Q: The target is the bacterial endoribonuclease YoeB: MGKIRQKIYRKIVELIKDIDRSPFLGLGKPEPLKYELSGFWSRRINDEHRLVYQVTDTEIVIIACKYHYAE

The starting nanobody is: QVQLAETGGGLVQPGGARTLSCAASESITSLLAVGWYRQAPGKPRELVAEILFIGEIFYGDSLKGRFTISRDNAANTVNLQMNNLAPEDTALYYCNAIKIVNYEGVDYWGQGTQVTVSS

The predicted pose of the binder on its target:
């Protein structure tokens, strides 16, 4: 697993580009989150990691660390 | 433009411990990665430790489990705890951040903090 770093980097960049193009559909099985995370979405990076983001009327905000803290 | 400020360097006795801290001018949760590199004279800069915003951590091969990286989102810092220091750990330690700009990773570097382990 010493080479996993580069795969994670590429996937994150790929997902961000896809989210910017299409916030609710596309790569990584976009899912709306519920309850205390209502208004947030997730995309799968791999089996263990997800990229969490918020979609507002004017922007998309990537909030992976907030998702980590809420768990 | 991300600015990074390192603190915690100095002179340390062999076997000692030290914590380095890196403060960032932006929220560390908006950066792809924040971590530490080091460079000894005449050697290439090498990865010490790095934490991605998703929480995944990578360590350099030469550390043998003696160093621990952590982040404090409330303080907006990334910290490097160094234990059992030896003369070979003497180096200039740099904070590094990677921010995605136009779908590319852009590196930002602090000015570095010197850690010197006396022989």
């Amino acid at each position: 697993m010493g080479k996993i770093r580069q795969k994670i980097y590429r996937k994150i960049v790929e997902l961000i580009k896809d989210i910017d193009r299409s916030p609710f559909l596309g790569l990584g099985k976009p899912e709306p989150l519920k309850y205390e995370l209502s208004g947030f979405w997730s995309r799968r990076i791999n089996d263990e990691h997800r990229l969490v983001y918020q979609v507002t009327d004017t922007e998309i905000v990537i909030i992976a660390c907030k998702y980590h803290y809420a768990e | 433009q991300v600015q990074l400020a390192e603190t915690g360097g100095g002179l340390v006795q062999p076997g000692g411990a030290r914590t380095l801290s890196c403060a960032a001018s932006e929220s560390i949760t908006s950066l792809l990665a924040v971590g530490w590199y080091r460079q000894a004279p005449g050697k290439p800069r090498e990865l010490v430790a790095e934490i991605l915003f998703i929480g995944e951590i990578f360590y350099g091969d030469s550390l043998k489990g003696r160093f621990t990286i952590s982040r404090d989102n409330a303080a907006n810092t990334v910290n490097l705890q160094m234990n059992n220091l030896a003369p070979e750990d003497t180096a200039l330690y740099y904070c590094n951040a990677i921010k995605i700009v136009n779908y590319e990773g852009v590196d930002y570097w602090g000015q570095g903090t010197q850690v010197t382990v006396s022989s």

A: Every structure here is a computer model of target and binder, so the binding outcomes are predictions, not measurements.

Q: Numbering sequentially along each chain, what does p.Ser30Arg in the binder's CDR1 do?

A: Ser30 has no stable contact with the target. Predicted affinity is essentially unchanged, so the starting design stays. Arginine finds no steady partner either, which probably explains the result.

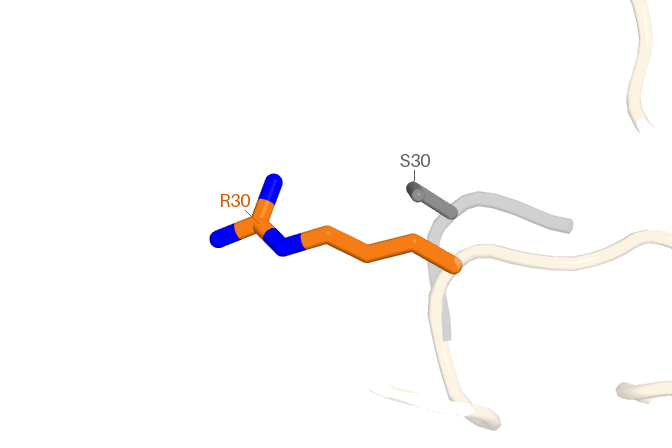
The p.Ser30Arg site, with the old side chain gray and the new one orange; target residues, blue in close-ups, are too distant to appear here. Here and below, any dashes link polar atoms that lie close in one sampled model; the discussion ignores those that don't recur across predictions.

Q: What about p.Leu32Tyr in the same loop?

A: Leu32 rests against the target's Tyr9 and Ile12. The variant is predicted to bind about as tightly as the start and is set aside. Tyrosine keeps both contacts and hydrogen-bonds to the backbone of target Tyr9, but binder Glu50 loses its hydrogen bond to that residue. Gains and losses across the interface may cancel.

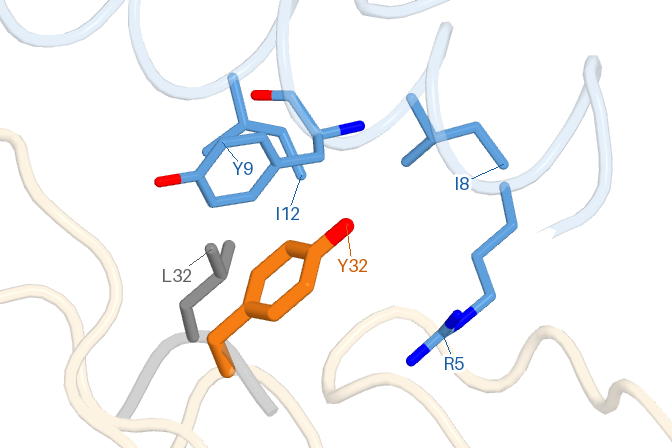
The p.Leu32Tyr mutation beside target Arg5, Ile8, Tyr9 and Ile12.

Q: How does p.Phe53Leu in CDR2 fare?

A: Phe53 touches the target's Ile12, Leu51, Ile62 and Ala64. With leucine, predicted affinity is higher, making this the best design so far. The smaller side chain retains only Ile62 and Ala64 from that patch, so the contacts do not explain the gain.

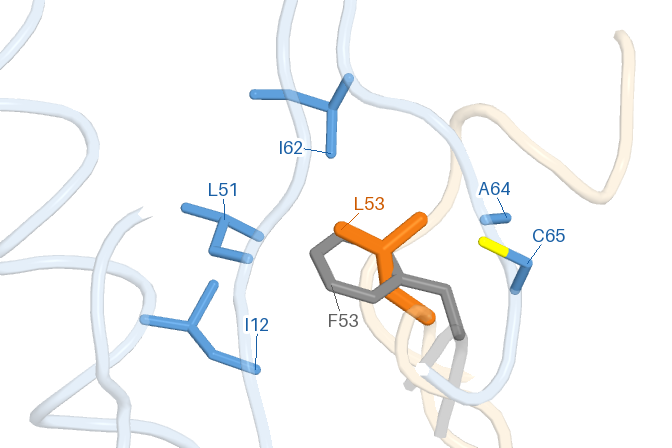
The p.Phe53Leu mutation with target Ile12, Leu51, Ile62, Ala64 and Cys65.

Q: With Leu53 in place, what comes of p.Ile54Val next door?

A: Ile54 lies against the target's Ile12, Ile45 and His49, and its backbone hydrogen-bonds to that of target Lys66. The variant is predicted to bind more weakly, so isoleucine stays. No reliable binding arrangement emerges, leaving valine's contacts unknown. Its shorter side chain may fill the site less well.

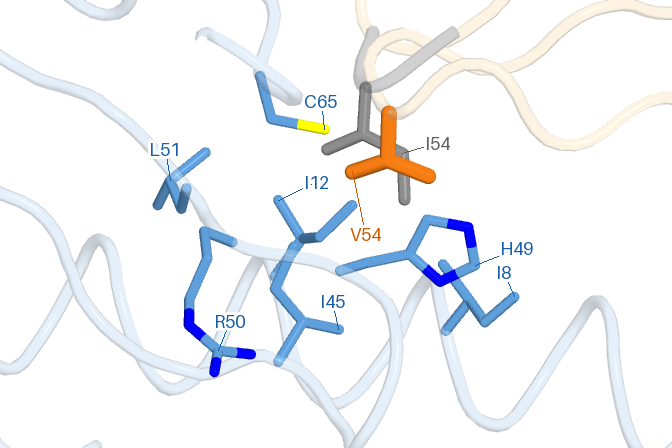
The p.Ile54Val mutation among target residues including Ile12, Ile45 and His49.

Q: What happens with p.Ala33Met in CDR1?

A: Ala33 sits against the target's Tyr9. Predicted affinity is much lower, and the mutation is dropped. The variant cannot be placed on the target with confidence. One possibility is that methionine is too long for a space suited to alanine's methyl group.

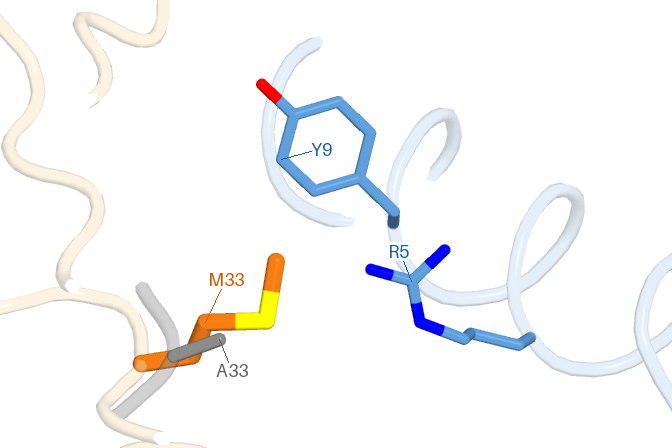
The p.Ala33Met mutation near target Arg5 and Tyr9.

Q: And p.Thr29Tyr, earlier in that loop?

A: Thr29 only grazes the target's Ile62. Tyrosine gives lower predicted affinity, so threonine remains. The modeled complex is too uncertain to show where the ring goes or why it is unfavorable.

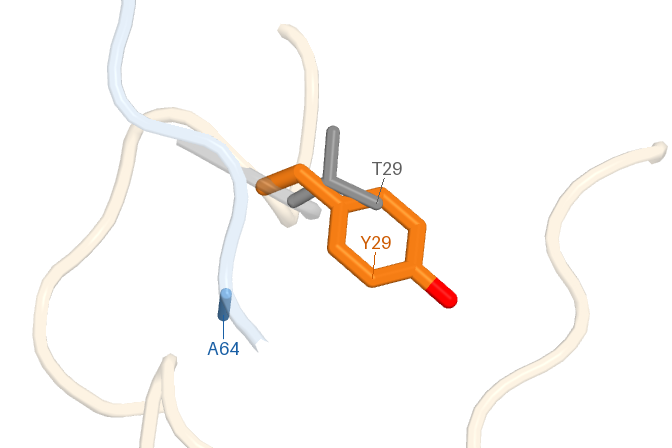
The p.Thr29Tyr mutation near target Ala64.

Q: In CDR3, what does p.Gly105Leu do?

A: Gly105 makes no lasting contact with the target. This variant is predicted to bind more tightly and becomes the best design so far. Leu105 reaches the target's Tyr9 and Val13, one helical turn apart. Binder Leu32 also gains contact with target Tyr9, and binder Phe58 with target Ile8. The benefit probably comes from covering a nonpolar surface that glycine, lacking a side chain, leaves open.

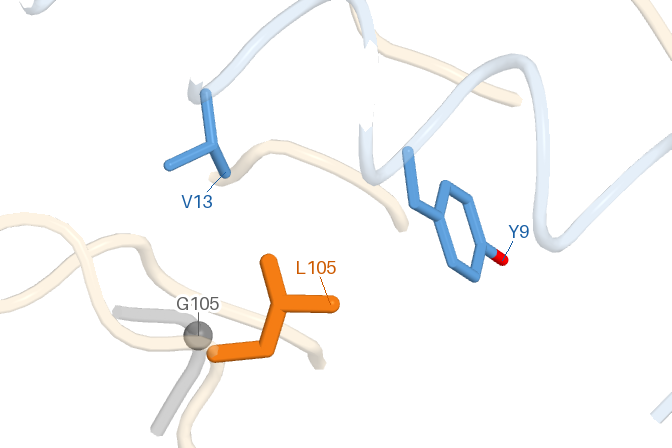
The p.Gly105Leu mutation beside target Tyr9 and Val13.

Q: On that design, what is the effect of the reversal p.Leu53Phe?

A: Here Leu53 touches the target's Ala64. Predicted affinity stays about level, and leucine is retained. Phenylalanine adds contacts with target Ile12, Leu51 and Ile62. However, binder Phe58 loses target Ile8, and binder Glu56 comes close to target Glu48, another negative charge. These changes may offset the extra packing.

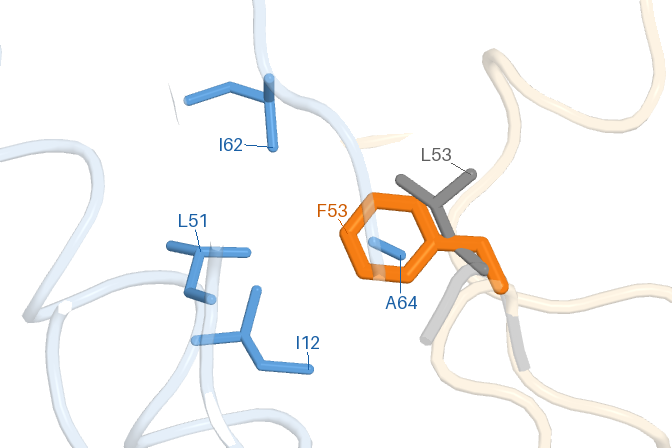
The p.Leu53Phe mutation with target Ile12, Leu51, Ile62 and Ala64.

Q: How about p.Leu105Ser?

A: Leu105 covers the target's Tyr9 and Val13. With serine, the nanobody is predicted to bind more weakly, so leucine stays. Serine merely brushes target Val13, while binder Phe58 loses target Ile4 and binder Tyr103 loses target Ile16. Taken with glycine, this suggests that the position benefits from a sizable hydrophobic side chain.

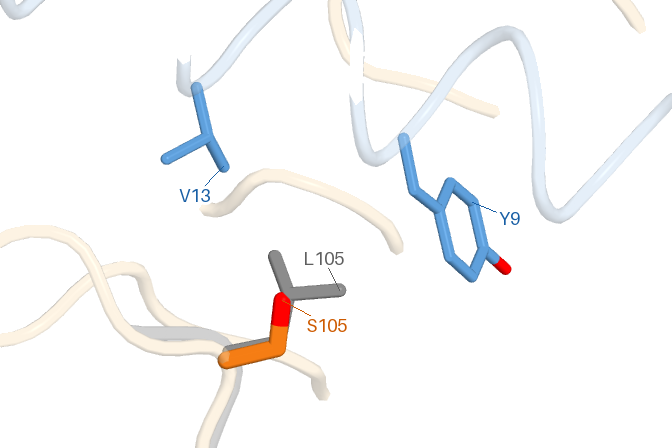
The p.Leu105Ser mutation beside target Tyr9 and Val13.

Q: What does p.Ile54Leu do in CDR2?

A: Ile54 contacts the target's Ile12, Ile45 and His49. Predicted affinity is far lower with leucine, which is not kept. It holds target Ile12 and reaches Ala64 but gives up Ile45 and His49. Binder Leu47 also loses target Arg5, and binder Phe58 loses target Ile4 and Ile8. Leucine and isoleucine are equal in size but branch at different carbons, so shape appears to matter here.

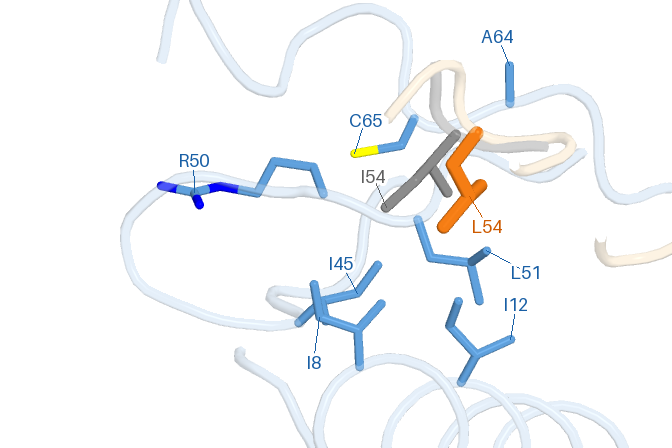
The p.Ile54Leu mutation among target residues including Ile12, Ile45 and Ala64.

Q: Back in CDR1, how does p.Leu32Phe compare?

A: Leu32 lies on the target's Tyr9 and Ile12. Predicted affinity is higher, so Phe32 joins Leu53 and Leu105 in the best design so far. The ring keeps both contacts and extends to target Val13, while binder Glu50 gains packing against target Tyr9. Broader coverage of the helix plausibly outweighs the losses: binder Leu53 leaves target Ala64, and binder Phe58 leaves target Ile4 and Ile8. Tyrosine, on the starting design, does not gain the Val13 contact, so a ring alone may not suffice.

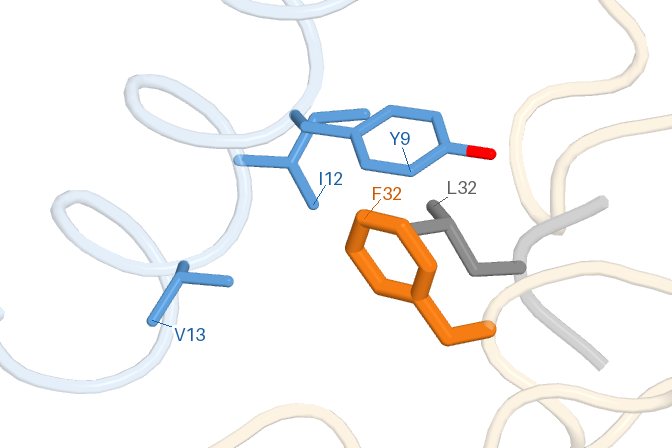
The p.Leu32Phe mutation beside target Tyr9, Ile12 and Val13.

Q: With Phe32 present, what does p.Ile54Val give?

A: Ile54 still meets the target's Ile12, Ile45 and His49. The variant is again predicted to bind more weakly and is discarded. Valine keeps those partners and adds target Leu51, so lost contacts do not explain the result. Binder Glu56 does approach target Glu48, and their repulsion might contribute.

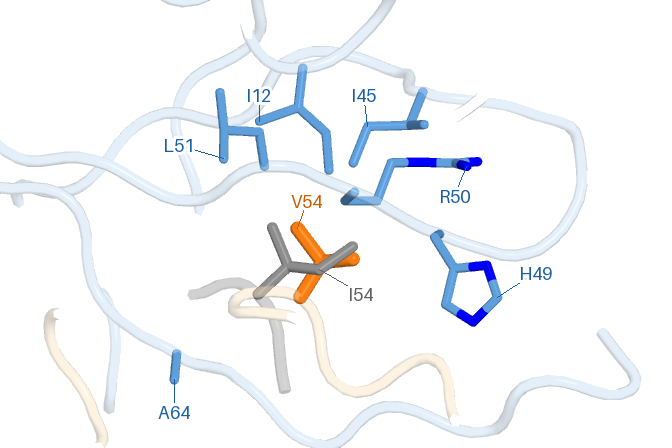
The p.Ile54Val mutation among target residues including Ile12, Ile45, His49 and Leu51.

Q: And p.Ser30Arg on this background?

A: Ser30 still lacks a steady partner on the target. There is no appreciable change in predicted affinity, so serine stays. This time arginine forms a salt bridge with target Glu59. Such a pair may gain little once the costs of shedding water and immobilizing a long side chain are paid.

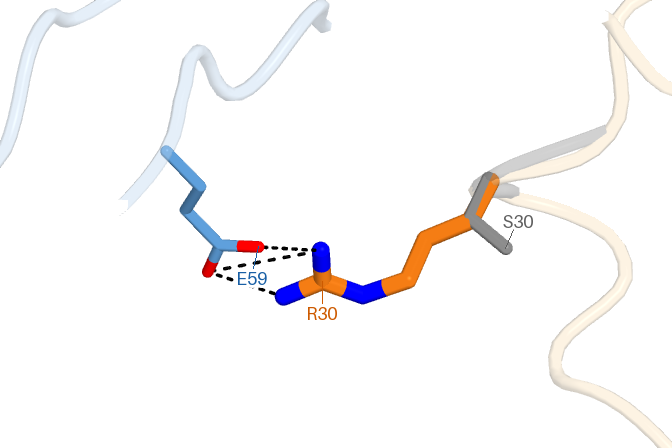
The p.Ser30Arg mutation near target Glu59.

Q: What does p.Leu53Phe do alongside Phe32?

A: Leu53 now rests on the target's Ile62. Predicted affinity is lower with phenylalanine, so leucine is kept. The ring trades that contact for target Ile12, Leu51 and Ala64, and binder Glu56 again nears target Glu48. That charge pairing also appears when the same mutation is neutral, so it is at most a partial explanation. The effect seems to depend on the surrounding binder residues.

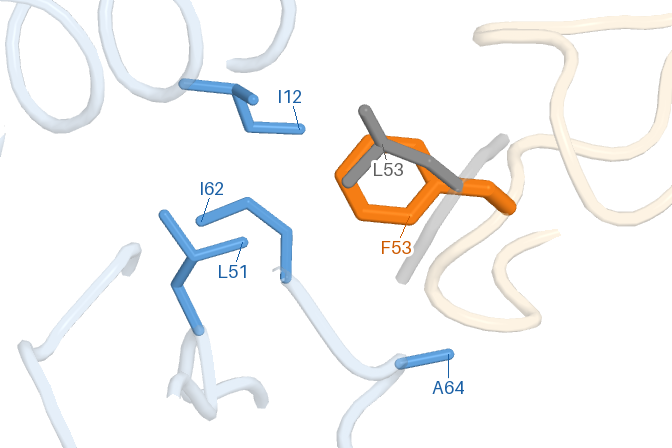
The p.Leu53Phe mutation beside target Ile12, Leu51, Ile62 and Ala64.

Q: How does p.Phe32Trp fare?

A: Phe32 spans the target's Tyr9, Ile12 and Val13. The tryptophan variant is predicted to bind more weakly, and phenylalanine stays. The binder shifts on the target, with Trp32 touching target Ile8, Tyr9, Ile12 and Ile45 but not Val13. Some contacts form elsewhere, yet binder Leu53, Ile54 and Tyr103 lose target Ile62, Ile12 and Lys17, respectively. The double ring is probably too large for the earlier arrangement.

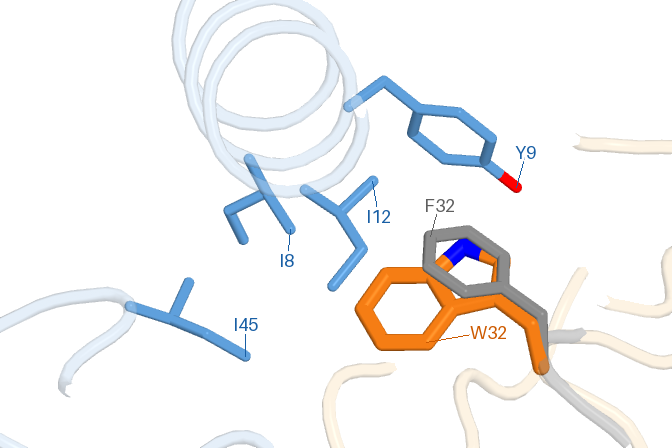
The p.Phe32Trp mutation with target Ile8, Tyr9, Ile12 and Ile45, the old binder overlaid on the new pose.

Q: What about p.Ala33Phe?

A: Ala33 makes only glancing contact with the target's Tyr9. Predicted affinity is much lower, so alanine remains. No dependable model of the bound variant results. As with methionine, crowding is a plausible but unconfirmed cause.

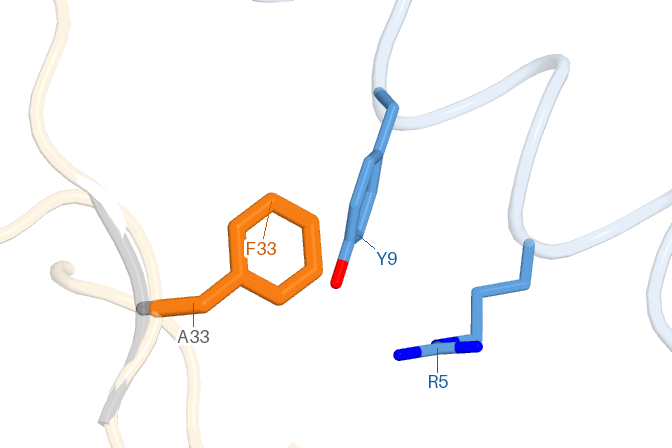
The p.Ala33Phe mutation near target Arg5 and Tyr9, the variant overlaid on the earlier design's pose.

Q: Which design is best overall?

A: The one carrying p.Leu32Phe/p.Phe53Leu/p.Gly105Leu. It is predicted to bind much more tightly than the start, and its interface is modeled with moderate confidence. Its sequence is: QVQLAETGGGLVQPGGARTLSCAASESITSLFAVGWYRQAPGKPRELVAEILLIGEIFYGDSLKGRFTISRDNAANTVNLQMNNLAPEDTALYYCNAIKIVNYELVDYWGQGTQVTVSS

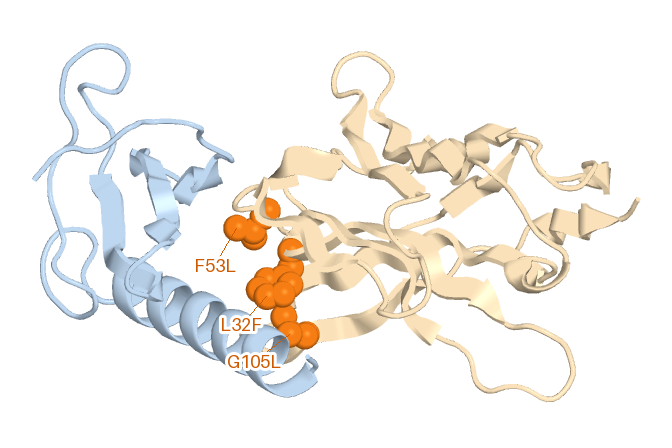
The final complex, with the target pale blue, the binder pale orange and the side chains that differ from the start shown as orange spheres.

Q: What does this target want from a binder?

A: The predictions favor hydrophobic cover over the target helix bearing Tyr9, Ile12 and Val13, supplied by phenylalanine at binder position 32 and leucine at 105. Binder Leu52 and Ile98 also lie against target Tyr9. In CDR2, they favor isoleucine at 54, against target Ile12, Ile45 and His49, and leucine at 53, which matches or beats phenylalanine despite touching less.

Polar contacts surround this core. Binder Glu50 forms a salt bridge with target Arg5 and a hydrogen bond with target Tyr9, while binder Tyr37, Glu56 and Tyr103 hydrogen-bond to target Arg5, His49 and Asp20, respectively. No variant changes these residues, so their individual worth is untested.

The predictions argue against bulky side chains at binder position 33, tyrosine at 29, tryptophan at 32, leucine or valine at 54, and glycine or serine at 105. Arginine at 30 brings no clear benefit, even with a salt bridge. Overall, they favor nonpolar side chains of closely fitting size and shape over simply adding contacts.